# Reshaping a nanobody's interface with a putative zinc ribbon protein

The target is a putative zinc ribbon domain-containing protein from Bacteroidota, possibly a single domain of it: MKTTDMNICQNCGIPIRSMSDFGTYADGSANTDYCFDCYQDGLFTDHIITLEEKMARNIAIAQKLGMTRSKAHQMAKSKLRGLSRWHKSRKKVSSKKKEQGDT

The starting binder is a 118-residue nanobody: QVQLQESGGGLVQAGGSLRLSCAASGYTFSNLLMGWYRQAPGKEREFVAAIDPIGITNYADSVKGRFTISRDNAKNTVYLQMNSLKPEDTAVYYCAALDVRYSSSAYWGQGTQVTVSS

Computed backbone of the complex, before any changes:
Amino acid sequence: MKTTDMNICQNCGIPIRSMSDFGTYADGSANTDYCFDCYQDGLFTDHIITLEEKMARNIAIAQKLGMTRSKAHQMAKSKLRGLSRWHKSRKKVSSKKKEQGDT
Amino acid sequence: QVQLQESGGGLVQAGGSLRLSCAASGYTFSNLLMGWYRQAPGKEREFVAAIDPIGITNYADSVKGRFTISRDNAKNTVYLQMNSLKPEDTAVYYCAALDVRYSSSAYWGQGTQVTVSS
Repeated sequence: MKTTDMNICQNCGIPIRSMSDFGTYADGSANTDYCFDCYQDGLFTDHIITLEEKMARNIAIAQKLGMTRSKAHQMAKSKLRGLSRWHKSRKKVSSKKKEQGDT
Repeated sequence: QVQLQESGGGLVQAGGSLRLSCAASGYTFSNLLMGWYRQAPGKEREFVAAIDPIGITNYADSVKGRFTISRDNAKNTVYLQMNSLKPEDTAVYYCAALDVRYSSSAYWGQGTQVTVSS
């Protein structure tokens, strides 16, 4: 049995240890990609929609533990690149296409 | 509530090694951002190293390459391996923890003394 089969919350990066700690869809069923504190009733509880916003929150948390902003940024970047909620929203080149903003 | 207890400090000659341990209790250890900090007499507490729940690490520039932070979630313990110690590493070393999901106050240990003689 592989000891690395634990679910990792794809929003905040913590291990999810029990069935009661999974997030919930709107119908109450479990969403196994997220922890309960991050995802409830089909919605993210933090209401953050961009990688930049999530980075800012993670930096602030690490700074409360006394890390410099530079170190907090490095840590947040390394963590979020590995989480599925955030790595797909990092495409800055795609967001510069004019077809997204104009007709 | 998290309780943190450091151990492994002591007196060592310059160039030597020590391994600090910090045992956590009273909370789910795997959810915590864990860190080591140090404070020399008359100085401000300074960051040494941190490790997050999935093992991402970061180090102060002054210790990079000499110190290694690691964690063992099964034992609820974080470690600081300190190699190539210098007299300027002399300080009280504190373990600290913070839940990465919330903007809460950090939890701190009582500290362990490390003294590096020349």

Residues are numbered sequentially along each chain, without an antibody numbering scheme. Every structure and binding effect described here is a computed prediction, with no measurement behind it.

The target site combines a loop carrying Ile8, Cys12, Ile14, Pro15 and Arg17 with helical surfaces that include Asp37, Ile61 to Leu65 and Lys71 to Lys79. It mixes hydrophobic side chains with several positive charges. All three nanobody CDR loops touch it, as does part of the framework. Each mutant is built on and compared with the baseline, the best design so far, which at first is the starting nanobody.

## CDR2 and the neighbouring CDR3

The first mutant combines P53L, Y59R and R101I. In the baseline, the binder's Pro53 rests against target Ile14, and its Tyr59 makes a backbone hydrogen bond to target Lys71. Its Arg101 lies along target Cys12 and Ile14 and forms a salt bridge with target Asp37. Predicted binding is reduced, and the mutant has no reliable placement on the target. Isoleucine cannot make that salt bridge, a plausible cost, but the other substitutions may share the blame.

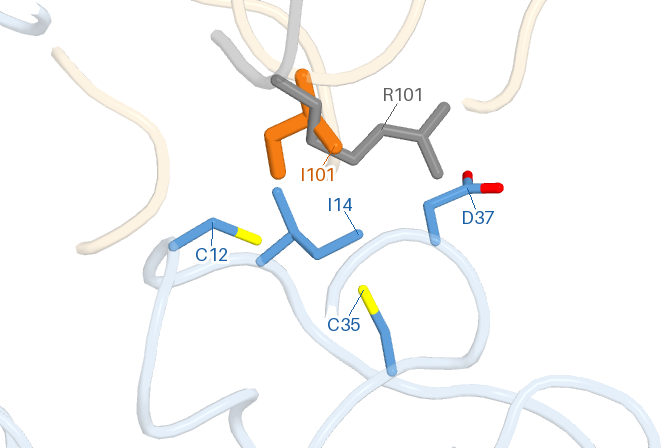
R101I, laid onto the baseline pose near target Cys12, Ile14 and Asp37, with the old side chain gray, the new one orange and target residues blue. The close-ups each come from a single predicted structure, whose polar contacts are dashed; the text follows the consensus of the predictions, so the two can differ.

I56T alters a CDR2 isoleucine that leans on target Ser78 and Lys79. Predicted affinity decreases, leaving the binding geometry uncertain. Threonine is also branched, but it is smaller and more polar, so it probably covers the hydrocarbon stem of the lysine less well.

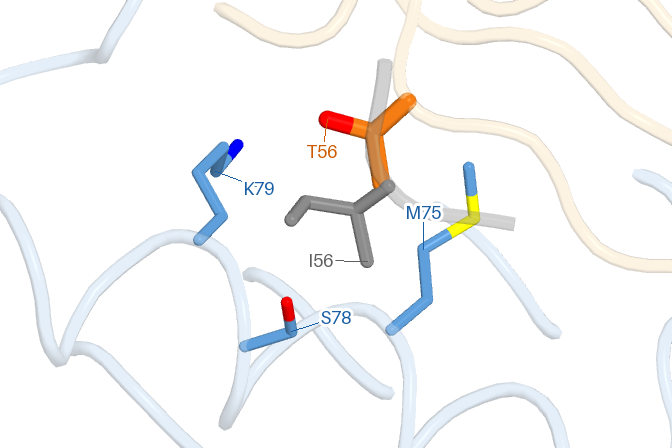
I56T beside target Met75, Ser78 and Lys79.

Y59F removes the hydroxyl from the binder tyrosine whose backbone bonds to target Lys71. Predicted binding is essentially unchanged, and the baseline stays. Phe59 makes the same hydrogen bond, as expected for a contact that does not use the side chain.

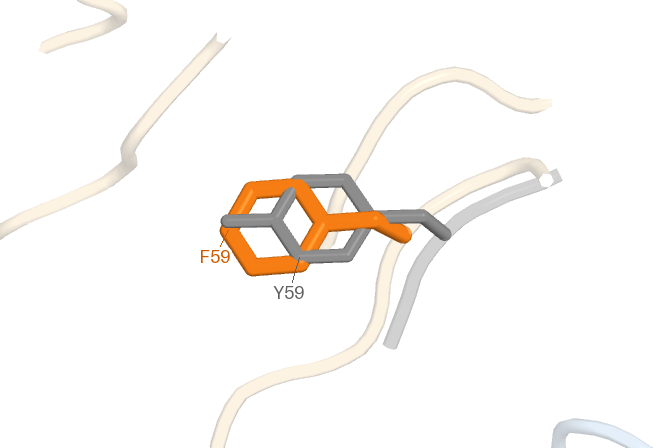
Y59F, with no target residue close enough to be drawn.

The next mutant joins Y59F to A50P and D52T, which replace binder residues that both touch target Met75. The modelled interface deteriorates, and no dependable pose emerges. Since Y59F alone is neutral, suspicion falls on the other two. Proline may distort the strand leading into CDR2, and threonine removes a negative charge near target Lys79.

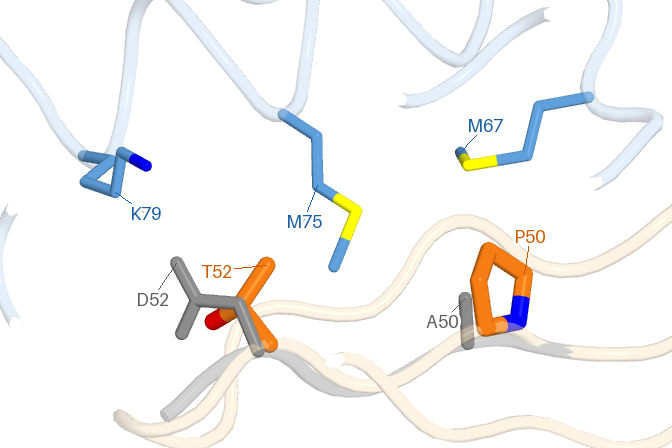
A50P and D52T, laid onto the baseline pose near target Met67, Met75 and Lys79.

A50L, I56P and Y102H come together. Binder Ala50 touches target Met75, binder Ile56 meets target Ser78 and Lys79, and binder Tyr102 donates a hydrogen bond to target Asp37. Predicted binding is weaker, with no trustworthy model of the complex. Crowding by leucine, backbone strain from proline and the shorter reach of histidine are all possible causes.

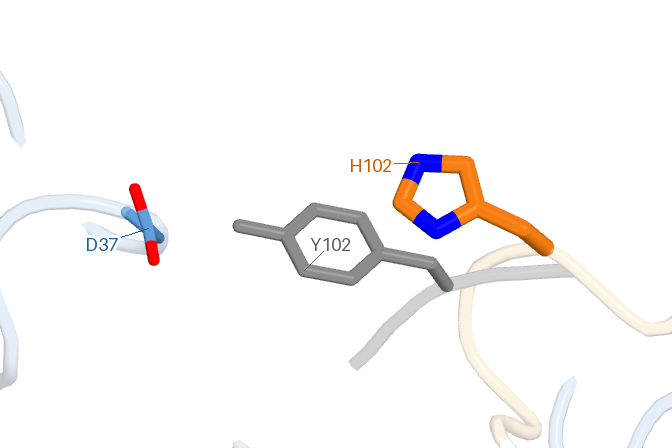
Y102H, laid onto the baseline pose next to target Asp37.

## CDR1 and CDR2 around the target's Met75

L33A shortens the CDR1 leucine that nestles among target Ala62, Leu65 and Met75. Predicted affinity decreases, and the nanobody's position becomes uncertain. Alanine likely leaves a gap in this hydrophobic cluster.

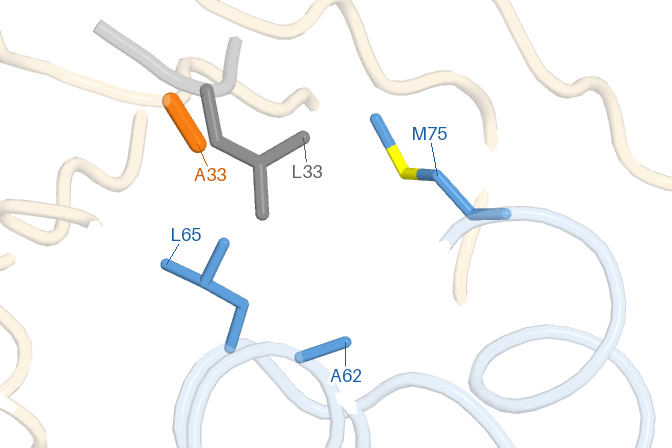
L33A among target Ala62, Leu65 and Met75.

D52I, I54E and N58L all fall in CDR2. Binder Asp52 touches target Met75, and binder Ile54 touches target Ile8. Binder Asn58 lies against target Lys71, hydrogen bonding to its backbone and to target Gln74. Predicted binding is reduced, and the complex cannot be modelled with confidence. The mutant rearranges the loop's polar and hydrophobic groups so much that no single cause can be assigned.

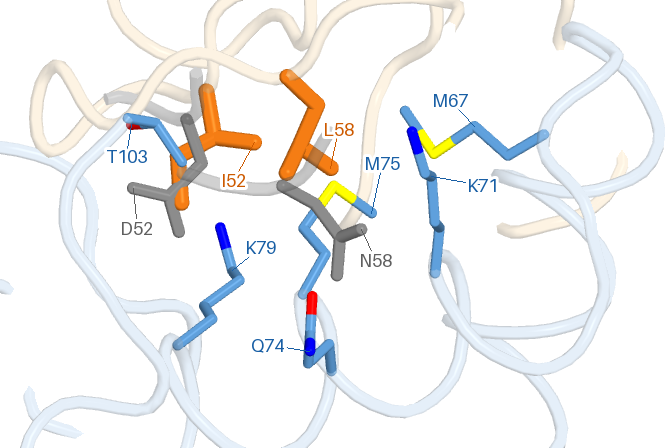
N58L and D52I near target Met67, Lys71, Gln74, Met75 and Lys79.

I56S returns to the binder isoleucine beside target Ser78 and Lys79. The modelled interface deteriorates, again without a reliable pose. Serine and threonine give the same outcome, suggesting that this spot needs nonpolar bulk that a small hydroxyl side chain cannot supply.

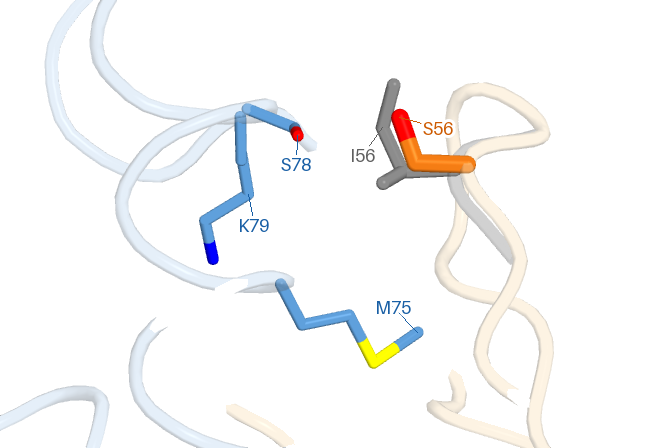
I56S, laid onto the baseline pose beside target Met75, Ser78 and Lys79.

D52N neutralizes the binder aspartate next to target Met75 while keeping nearly the same shape. Predicted binding is weaker, and the docking is uncertain. The Met75 contact does not explain this, but the charge may matter because target Lys79 is nearby.

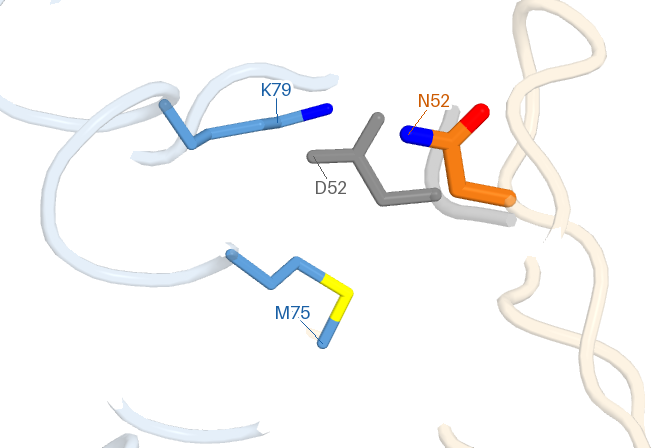
D52N near target Met75 and Lys79.

L33Y puts an aromatic ring where the binder's leucine meets target Ala62, Leu65 and Met75. Predicted affinity decreases, and no convincing arrangement is found. Tyrosine may be too bulky or too polar here. Together with L33A, this points to a pocket that suits a medium-sized aliphatic side chain.

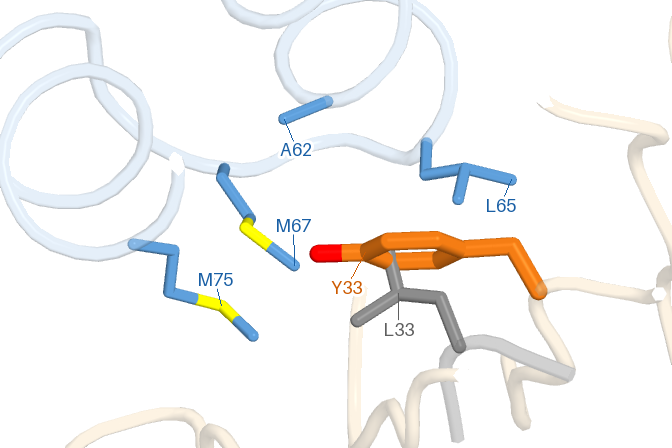
L33Y among target Ala62, Leu65, Met67 and Met75.

I54V trims one carbon from the CDR2 residue touching target Ile8. Predicted binding is reduced, with the pose left in doubt. Valine may simply be too short to reach the target well from this position.

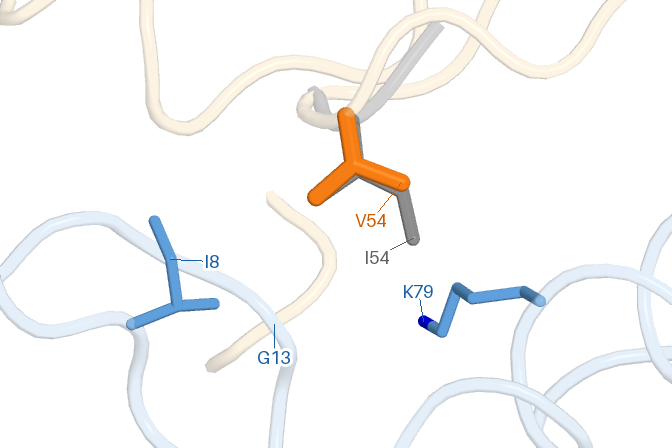
I54V near target Ile8, Gly13 and Lys79.

## CDR3 beside the target's Leu65 and Asp37

A106I enlarges a CDR3 alanine that only grazes target Leu65. The modelled interface deteriorates, and the nanobody has no well-defined placement. So faint a contact explains little, though a branched side chain could crowd the target helix or disturb CDR3.

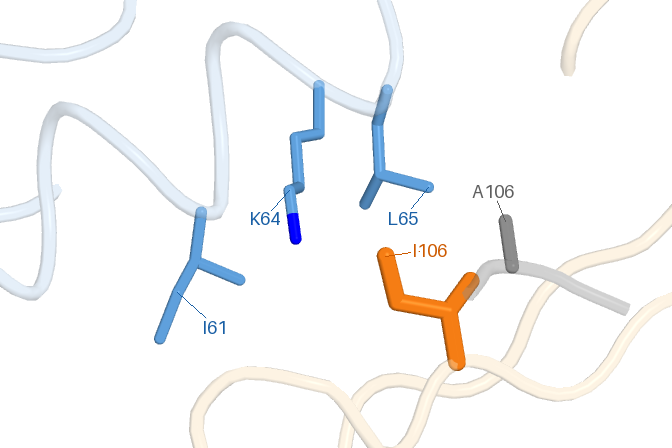
A106I near target Ile61, Lys64 and Leu65.

R101K exchanges one positive side chain for another where the binder touches target Cys12 and Ile14 and pairs with target Asp37. Predicted affinity increases, and this mutant becomes the baseline. Lys101 keeps the salt bridge and the Ile14 contact, gives up Cys12 and sits against Asp37. Elsewhere, binder Val100 now meets target Ile14 and Ile61, and binder Ile54 reaches target Gly13. The slimmer lysine may let the loops settle closer while preserving the charge pair.

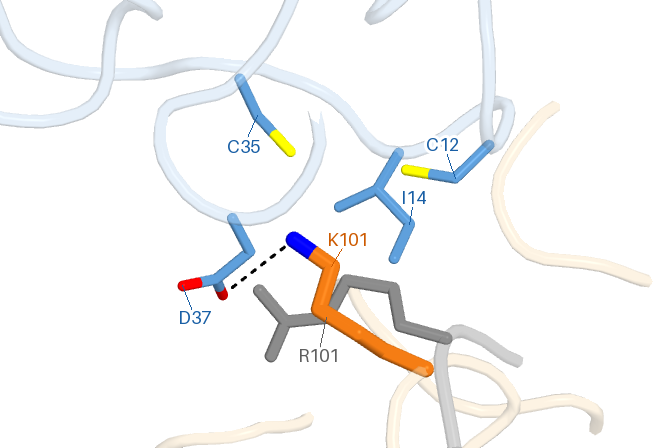
R101K near target Cys12, Ile14, Cys35 and Asp37.

## CDR2 along the helix from Lys71 to Lys79

I54Q places a longer, polar side chain where the binder's isoleucine touches target Ile8 and Gly13. Predicted binding is much stronger, so I54Q joins R101K in the baseline. Gln54 leaves Ile8, contacts target Gly13, Lys79 and Leu83, and hydrogen bonds to the Lys79 backbone. Binder Asp52 also gains a salt bridge with Lys79 and renews its contact with target Met75. Glutamine seems to offer both reach and a hydrogen bond donor, anchoring CDR2 to the end of this helix.

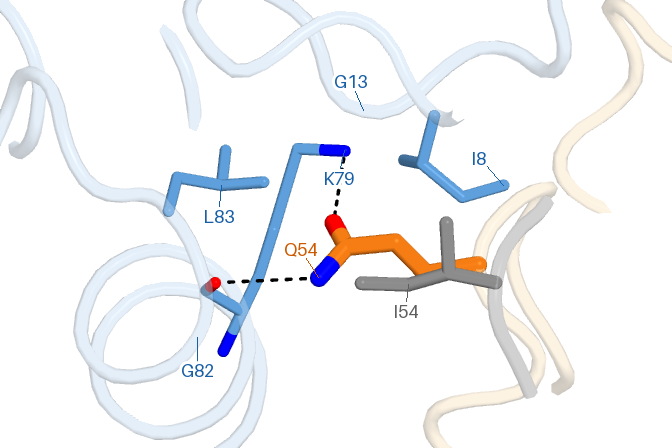
I54Q among target Ile8, Gly13, Lys79, Gly82 and Leu83.

N31S, Q54D and L98M make up the next mutant. Binder Asn31 brushes target Ile14, Gln54 holds the contacts just described, and binder Leu98 rests on target Lys64 and Leu65. Predicted affinity decreases sharply, and no credible pose remains. Aspartate is shorter than glutamine and cannot donate a hydrogen bond to a backbone carbonyl. That makes Q54D a likely contributor, although its effect is not isolated.

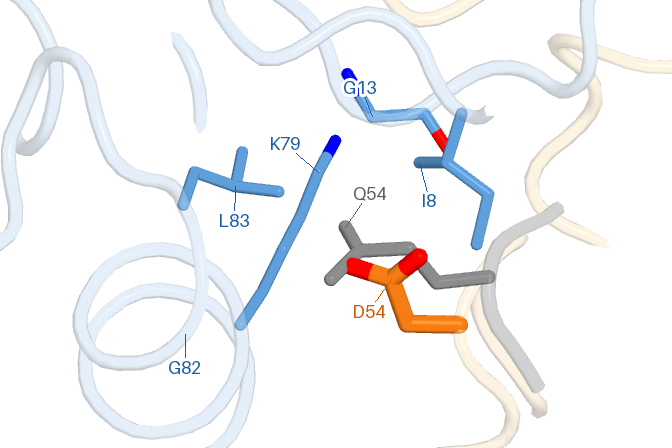
Q54D near target Ile8, Gly13, Lys79, Gly82 and Leu83.

N58A cuts back a binder asparagine that touches target Met67, Lys71 and Met75 and hydrogen bonds to target Gln74. Predicted binding stays about level, and the baseline keeps Asn58. Ala58 retains only the Met75 contact. Binder Ala50 and Asp52 lose touch with Met75, and binder Gln54 with target Gly13. These losses cost surprisingly little, a reminder that a visible hydrogen bond need not add much net stability.

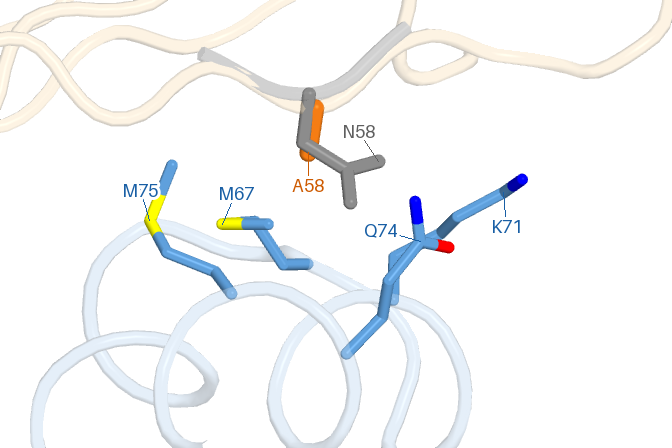
N58A near target Met67, Lys71, Gln74 and Met75.

## CDR1 and CDR3 at the rim of the site

S30D, V100I and S105D are made together. Binder Ser30 now only skims target Ile14 and Pro15, binder Val100 sits against target Ile14 and Ile61, and binder Ser105 has no steady partner. Predicted binding is improved, and all three enter the baseline. Asp30 rests against target Pro15 and Arg17 and forms a salt bridge with the arginine. Ile100 brings more hydrophobic bulk to the same partners as valine, while Asp105 lightly touches target Lys64. Charge matching and fuller packing could both help, and the credit cannot be divided.

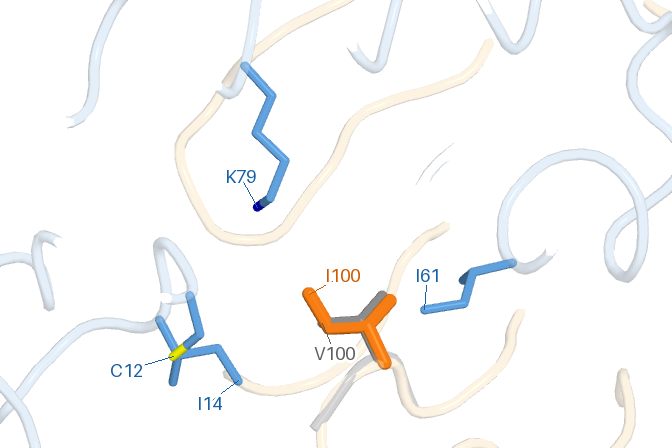
V100I near target Cys12, Ile14, Ile61 and Lys79.

Y102W enlarges a CDR3 ring that, in this baseline, makes only glancing contact with target Asp37. The modelled interface deteriorates, so tyrosine stays. Trp102 is just as marginal against Asp37. Binder Asn58 gains a hydrogen bond to the target Lys71 backbone, but binder Ala50 loses target Met67 and binder Ala96 loses target Leu65. The larger ring may shift the nanobody slightly, loosening its hydrophobic contacts.

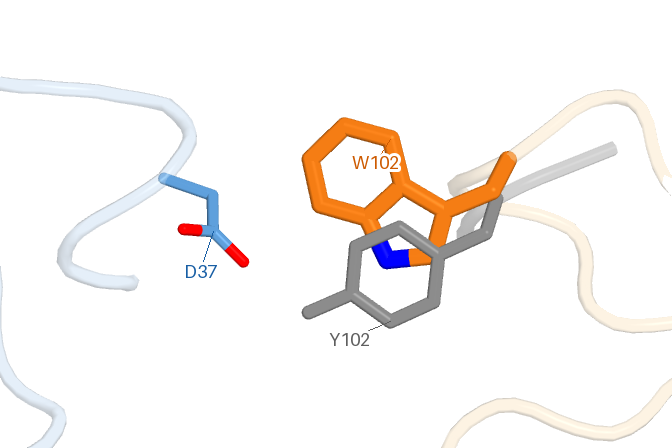
Y102W next to target Asp37.

## The interface as a whole

The best design carries S30D, I54Q, V100I, R101K and S105D. Its predicted binding is far stronger than that of the starting nanobody, and its interface is modelled with confidence.

Its sequence is: QVQLQESGGGLVQAGGSLRLSCAASGYTFDNLLMGWYRQAPGKEREFVAAIDPQGITNYADSVKGRFTISRDNAKNTVYLQMNSLKPEDTAVYYCAALDIKYSSDAYWGQGTQVTVSS

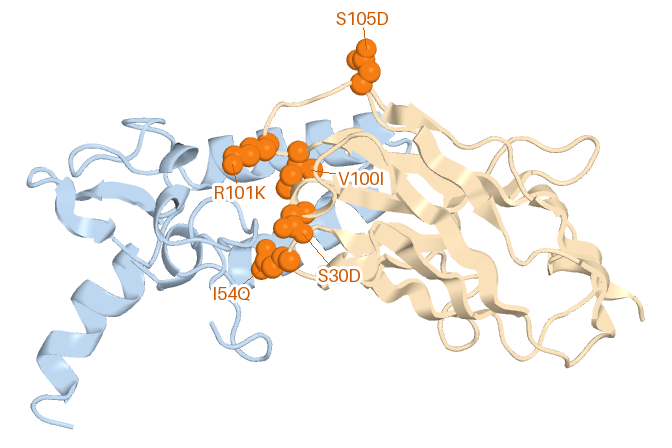
The whole final complex, with the target pale blue, the binder pale orange and side chains that differ from the start shown as orange spheres.

The predictions favor a closely fitted hydrophobic centre. Binder Leu33 fills the space among target Ala62, Leu65 and Met75, supported by binder Tyr37, Phe47, Ala50 and Leu98. Binder position 56 suits a nonpolar side chain such as isoleucine, and an aliphatic residue at 100 spans target Ile14 and Ile61.

Around that centre, they favor well-placed polar partners. The clearest are binder Gln54, which reaches the target Lys79 backbone, and binder Lys101, paired with target Asp37. Binder Asp52 complements target Lys79, and binder Asp61 complements target Lys71. Binder Asp30 pairs with target Arg17, though its benefit is seen only in combination. Alanine at binder position 58 and phenylalanine at 59 are tolerated.

The predictions argue against replacing binder Leu33 with something much smaller or larger, putting small polar residues at 56, shortening the side chain at 54, neutralizing Asp52, or adding bulk at 102 and 106.